# Side-chain swaps in a minibinder against a Treponema transcription initiation protein

The starting design was an 85-residue minibinder that laid two helices against a transcription initiation protein from an unclassified Treponema. All structures and binding effects described here were computed rather than measured and, however plausible, remain predictions.

Target sequence: MKYLLIIGHDDNFGPSQSLISRIMDWNEEMSERKILLDSNPLKPWIEAKTIRVRNGKPEVLPGSFSDSTEKISAYALVSCKSESEAISIACAHPMAMEAVIEVRPIWEDIAAM

Starting binder sequence: EELSLEEFLKDLKKRMRRILKKGNLRVPKNVFKWYQWFFSPMPPGSHIDFHFSDDGKFEFSIEVKDKDGKIEDFEFDLNDKKKDQ

Here is the predicted structure of the unmutated complex.
């Protein structure tokens, strides 16, 4: 079962200097266990563009479409045996301790039933 | 003030050396994206540059701007044998 880990932080984010090394350790372990399918950091939210098309008219606005104070900063796509495993590996991710992670399930193929 | 900067650079050097022994190019590039992300909230003028050469040498540099506006430069050659002892 696949989950998207949406990793974010607010403007008060004060990462410890060990954070990056712990993230890299987590990435390496999850890859070795065949759990991590893909993970990338994202450019800051201020570099985002938000696009809407209404009545054939495109709008392109600077910034994120979310008004949350916690902005998306990275992602990880994971393959887990259960939601409990997805939550467990997210709890072990360093950004869960120093910031925030949303565990979002991905629609699965129903053909297996 | 930046007491752990030396520890950070030592850890980065060790990790990059381990990665280059295992795989050639794709894994180091992904690691560098995460390090660039980590430094992105640093004061203006701070950045990380990474350079690969065709002969397998790998070099990186870090420019860090402190609170007084002073820029410190660090350059590393992962093939530097003096640092391995």
């Amino acid at each position: 079962m696949k989950y998207l880990l949406i990793i974010g932080h607010d403007d008060n984010f004060g990462p410890s200097q060990s954070l990056i090394s712990r993230i890299m350790d987590w990435n390496e372990e999850m890859s070795e266990r065949k759990i991590l399918l893909d993970s990338n950091p994202l450019k800051p939210w201020i570099e985002a563009k938000t696009i809407r098309v209404r009545n054939g008219k495109p709008e392109v606005l600077p910034g994120s479409f979310s008004d949350s104070t916690e902005k998306i900063s990275a992602y990880a796509l994971v393959s887990c045996k259960s939601e409990s495993e997805a939550i467990s590996i997210a709890c072990a991710h360093p950004m869960a301790m120093e910031a925030v992670i949303e565990v979002r399930p991905i629609w699965e193929d129903i053909a297996a039933m | 003030e930046e007491l752990s900067l030396e520890e950070f650079l030592k850890d980065l050097k060790k990790r990059m050396r381990r990665i280059l022994k295992k795989g050639n190019l794709r894994v180091p590039k992904n690691v560098f994206k995460w390090y660039q992300w980590f430094f992105s909230p640093m004061p203006p003028g701070s950045h990380i540059d990474f350079h690969f050469s065709d002969d397998g040498k790998f070099e990186f540099s870090i420019e860090v701007k402190d609170k007084d506006g002073k820029i410190e430069d660090f350059e590393f050659d992962l093939n530097d044998k003096k640092k391995d002892q």

On the binder's first helix, Phe8 rested against target Ile20, while Arg15 formed salt bridges with target Asp25 and Glu28. On the second, Trp34, Tyr35, Trp37 and Phe38 covered a largely nonpolar patch that included target Ile20, Ile23, Met24 and Pro41. Each variant was made from the best design so far. Residues below belong to the binder unless marked as the target's.

## The nonpolar patch and its rim

The first variant combined S4H, F8N and V31W, and it ranked lower than the start. It could not be placed reliably on the target. Removing the ring beside target Ile20, or crowding target Met24 with tryptophan, may have been responsible.

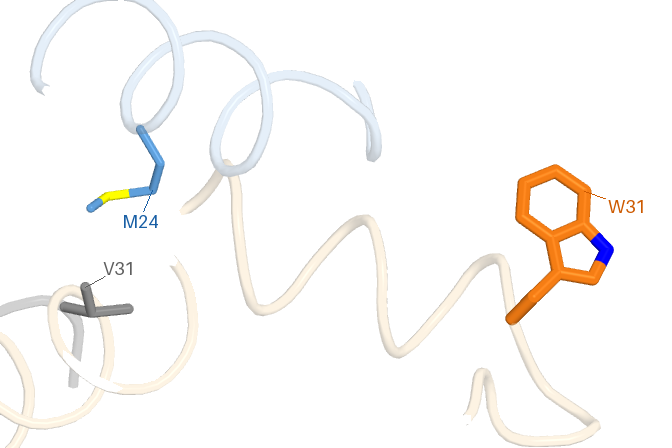
V31W, laid onto the earlier design's pose, is shown near target Met24, with the old side chain gray, the new one orange and the target blue. Throughout, dashed lines are the polar contacts of just the one model drawn; the text goes by what most predictions agree on, which may be fewer bonds.

D11E with Y35E was predicted to destabilize the complex and left the binding arrangement uncertain. Tyr35 had lain against target Ile20 and Met24, where a carboxylate would probably be costly to bury.

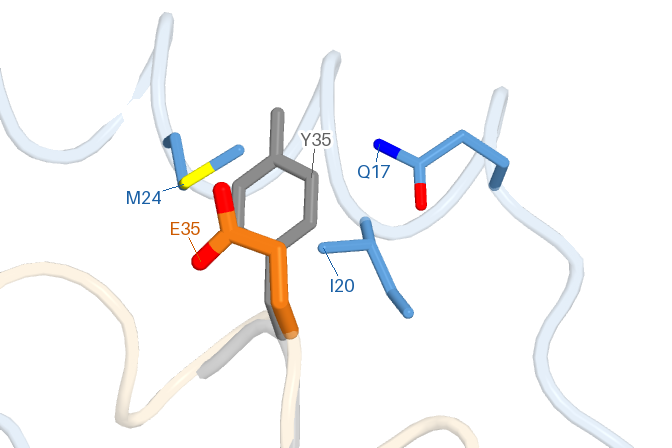
Y35E is shown with target Gln17, Ile20 and Met24.

Pairing K33Q with Y35F lowered predicted affinity, again without a dependable model of the complex. Lys33 had hydrogen-bonded to target Asn40, and either that bond or the Tyr35 hydroxyl might have mattered.

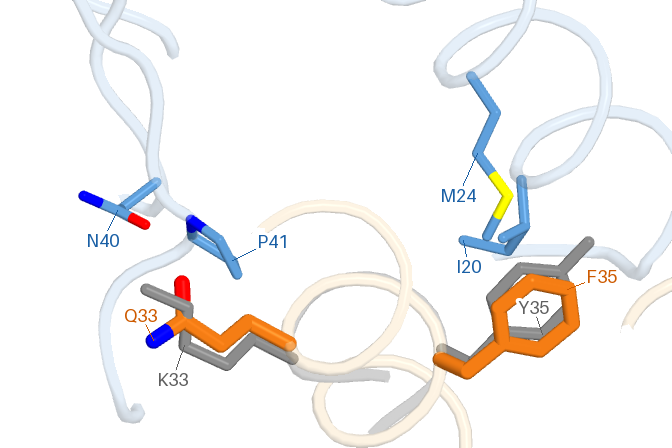
K33Q and Y35F appear beside target Ile20, Met24, Asn40 and Pro41.

With K33N and F38Y, the modelled interface improved greatly. Asn33 kept the hydrogen bond to target Asn40 with a shorter, neutral side chain. Tyr38 retained packing against target Pro15, Gln17 and Ile20 and exchanged target Leu19 for Ser16, a polar edge that may suit a hydroxyl-bearing ring. Both swaps were carried forward, their separate contributions unknown.

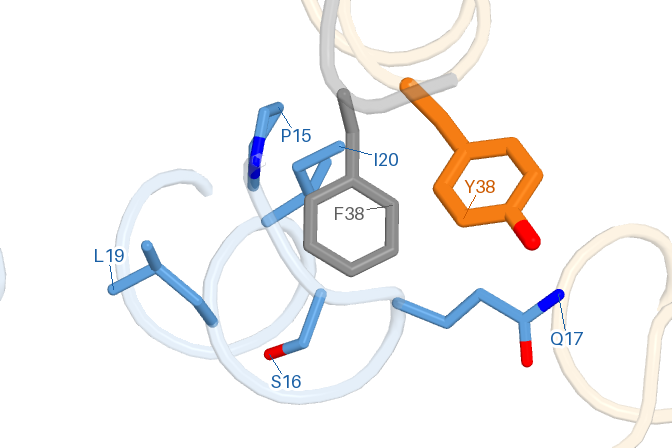
F38Y is shown among target Pro15, Ser16, Gln17, Leu19 and Ile20.

## The flanks of the patch

The variant carrying L3N and K22R ranked lower than the best design so far. Arg22 preserved the salt bridge to target Glu32, but loop positions 2 and 3 both lost their packing against target Gln17, which seems the likelier cost.

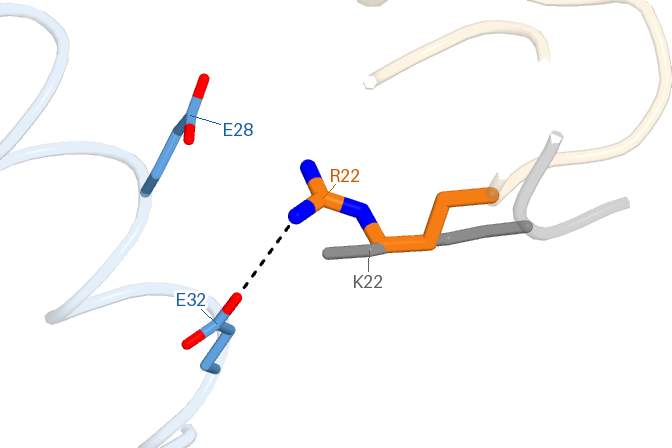
K22R is shown with target Glu28 and Glu32.

Together, F8Y, P28L and V31A were predicted to stabilize the complex and were retained. Their own contacts did not explain the gain: Tyr8 let go of target Ile20, Ala31 scarcely reached target Met24, and Leu28 made no lasting contact. Elsewhere, Ile19 met target Glu28 and Asn30 gained hydrogen bonds to target Asp38 and Asn40, suggesting that the helices had settled differently.

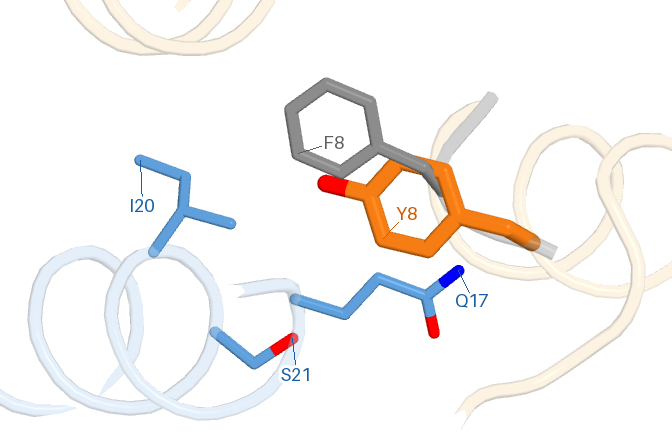
F8Y appears beside target Gln17, Ile20 and Ser21.

R26Y with Y38M gave much lower predicted affinity. Tyr26 traded a hydrogen bond to the backbone of target Leu37 for bonds to target Asp38 and Ser39. Met38 lost target Pro15 and Ser16, perhaps because a flexible chain covered that edge less well than a ring.

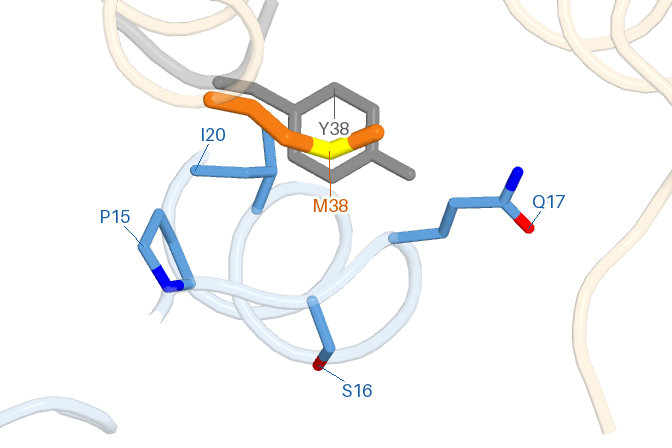
Y38M is shown with target Pro15, Ser16, Gln17 and Ile20.

## The target helix from Gln17 to Glu32

When R15A and K22Y were introduced, the modelled interface deteriorated sharply, and no trustworthy placement emerged. The swaps removed positive charges that had paired with target Asp25, Glu28 and Glu32, probably leaving this acidic face poorly matched.

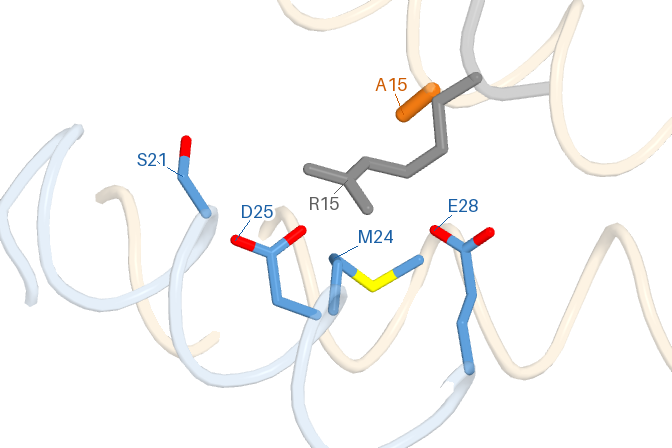
R15A, laid onto the earlier design's pose, is shown with target Ser21, Met24, Asp25 and Glu28.

A variant with R15N and I19K ranked far lower. Asn15 kept neither the salt bridges of arginine nor its packing against target Met24, and Lys19 only grazed target Glu28. Lys22 gained a salt bridge to that glutamate, but nearby charge apparently could not stand in for Arg15.

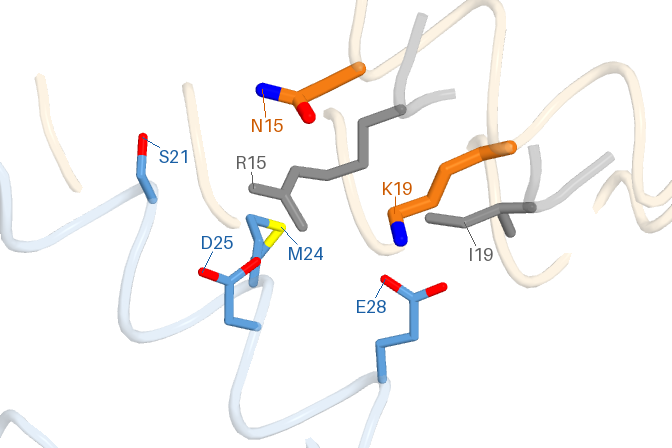
R15N and I19K appear with target Ser21, Met24, Asp25 and Glu28.

The combination of L3K, I19M and Y35R was predicted to destabilize the complex severely. The binder's position was unresolved, as in the other variants that replaced Tyr35. A charge beside target Ile20 and Met24 was a plausible cause, though not an isolated one.

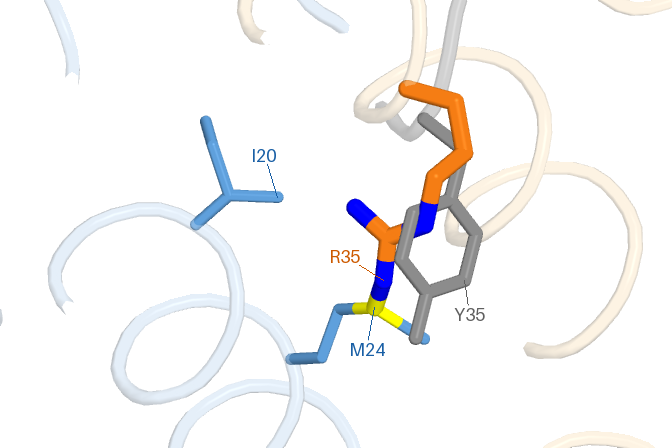
Y35R is shown beside target Ile20 and Met24.

Y8F with P41H raised predicted affinity, and both swaps were kept. The restored Phe8 regained target Ile20, while His41 reached target Pro15, where proline had made no stable contact. Either addition to the packing could have helped.

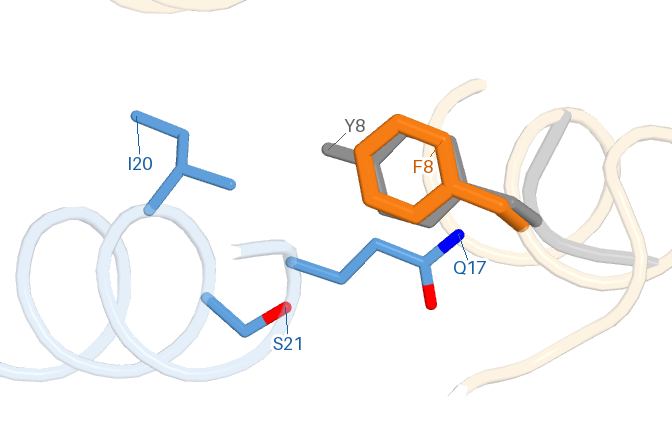
Y8F is shown with target Gln17, Ile20 and Ser21.

F8Y and D11K left the ranking essentially unchanged and were not adopted. Tyr8 again lost target Ile20, and Lys11, like the aspartate before it, found no regular partner. Position 8 therefore seemed to accept either ring.

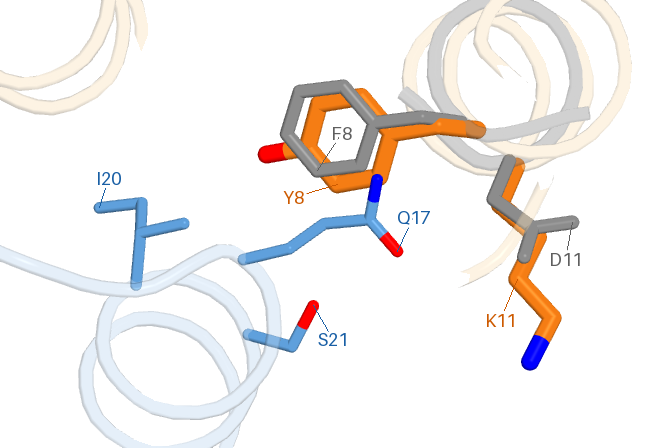
F8Y and D11K appear near target Gln17, Ile20 and Ser21.

## The target strand and the Pro15 loop

With N30H and Y38S, the modelled interface deteriorated. His30 kept hydrogen bonds to target Asp38 and Ser39 but merely packed against target Asn40. Ser38 retained only target Ile20, so lost ring packing and a lost hydrogen bond may both have contributed.

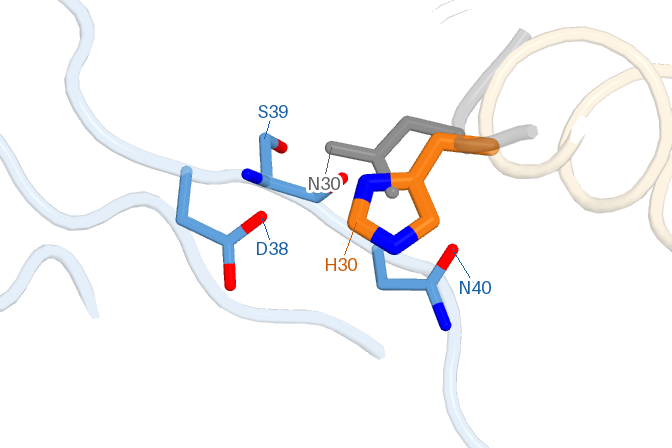
N30H is shown with target Asp38, Ser39 and Asn40.

For R15E with Y38E, predicted affinity was far lower. Glu15 no longer engaged target Met24, Asp25 or Glu28, presumably repelled by the acids, while Glu38 touched only target Ile20. Phe8 also lost its packing, suggesting a wider disturbance.

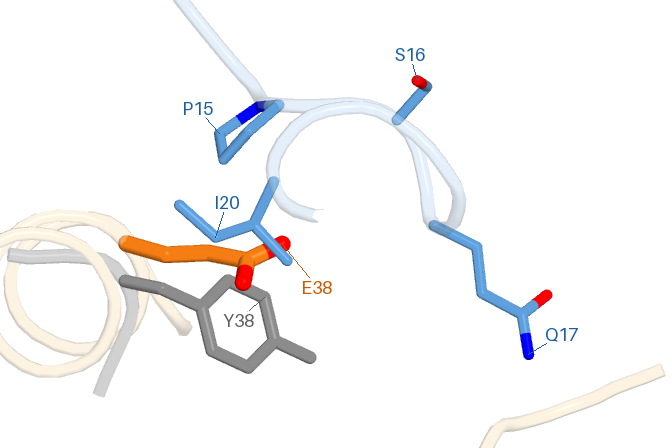
Y38E appears among target Pro15, Ser16, Gln17 and Ile20.

The variant combining A31V, N33I and M42F ranked about level with the best design so far and was set aside. Val31 restored packing against target Met24, whereas Ile33 stayed on target Pro41 without hydrogen-bonding to target Asn40. Phe42 made no persistent contact. Gains and losses may have cancelled.

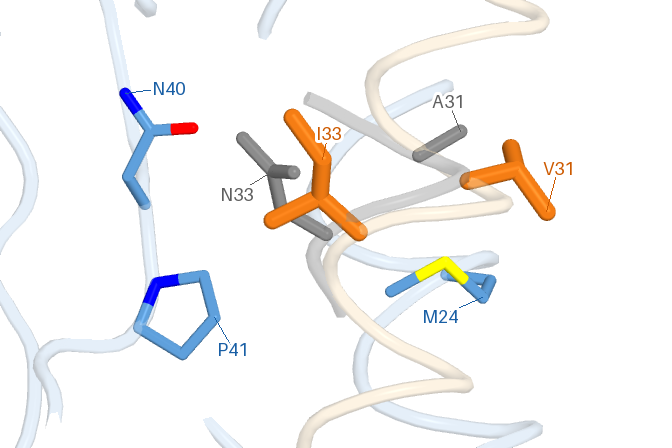
N33I and A31V are shown with target Met24, Asn40 and Pro41.

I19L, R26K and P43Y were jointly predicted to stabilize the complex and were carried forward. Leu19 still lay against target Glu28, and Lys26 kept the bond to the backbone of target Leu37 while adding packing against target Asp38. Tyr43 had no consistent partner, but Ala31 now met target Met24 and Met42 met target Pro15, so a closer overall fit may explain the gain.

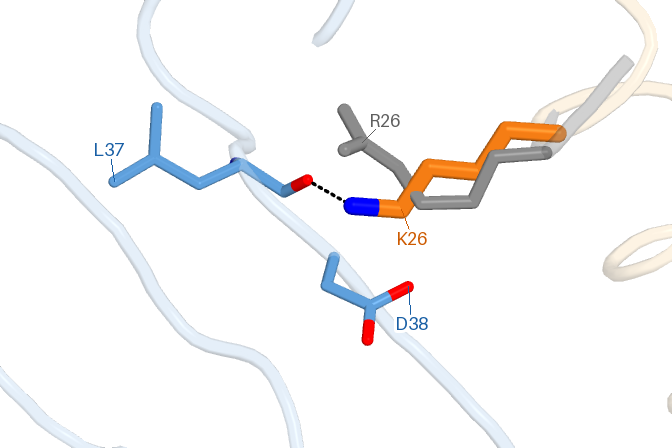
R26K is shown beside target Leu37 and Asp38.

With V27L, N30T and D68S, predicted affinity hardly changed, and the swaps were not kept. Leu27 gained packing against target Asn27, Glu28 and Ser31, possibly offsetting the hydrogen bonds to target Asp38 and Asn40 that Thr30 lacked. Ser68 sat in a loop without engaging the target.

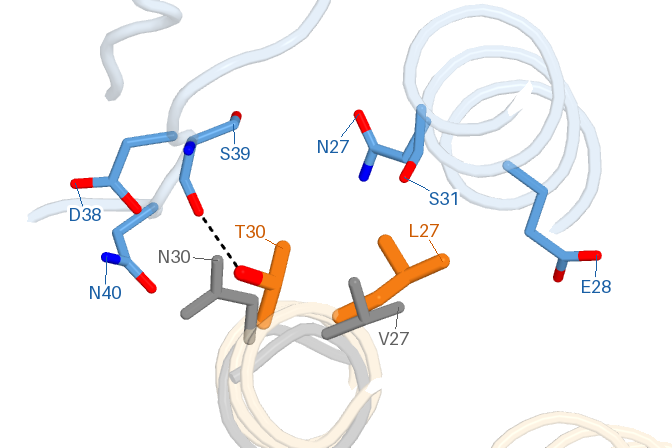
N30T and V27L appear with target Asn27, Glu28, Ser31, Asp38, Ser39 and Asn40.

## The interface as a whole

The best design overall carried I19L, R26K, P28L, V31A, K33N, F38Y, P41H and P43Y. It ranked far higher than the start, and its interface was modelled with confidence.

Final binder sequence: EELSLEEFLKDLKKRMRRLLKKGNLKVLKNAFNWYQWYFSHMYPGSHIDFHFSDDGKFEFSIEVKDKDGKIEDFEFDLNDKKKDQ

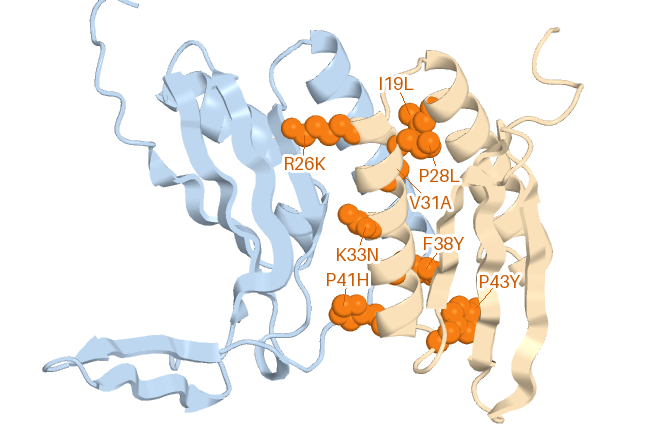
The final complex is shown with the target pale blue, the binder pale orange and the side chains that differ from the start as orange spheres.

Because swaps always came in groups, preferences at single positions remain inferences. The predictions favored an aromatic core on the target's nonpolar patch: Trp34 and Trp37, which were never varied, tyrosines at 35 and 38, and either Phe or Tyr at 8. They also favored positive charges facing the target's acidic helix, notably Arg15, accompanied by Arg18 and Lys22.

At the edges, Lys26, Asn30 and Asn33 hydrogen-bonded to the target strand, and His41 and Met42 covered target Pro15. Positions 30 and 33 tolerated some change when packing was gained nearby. The predictions argued against variants that neutralized or reversed the charge at 15, replaced Tyr35 even with phenylalanine, or gave up the ring at 38.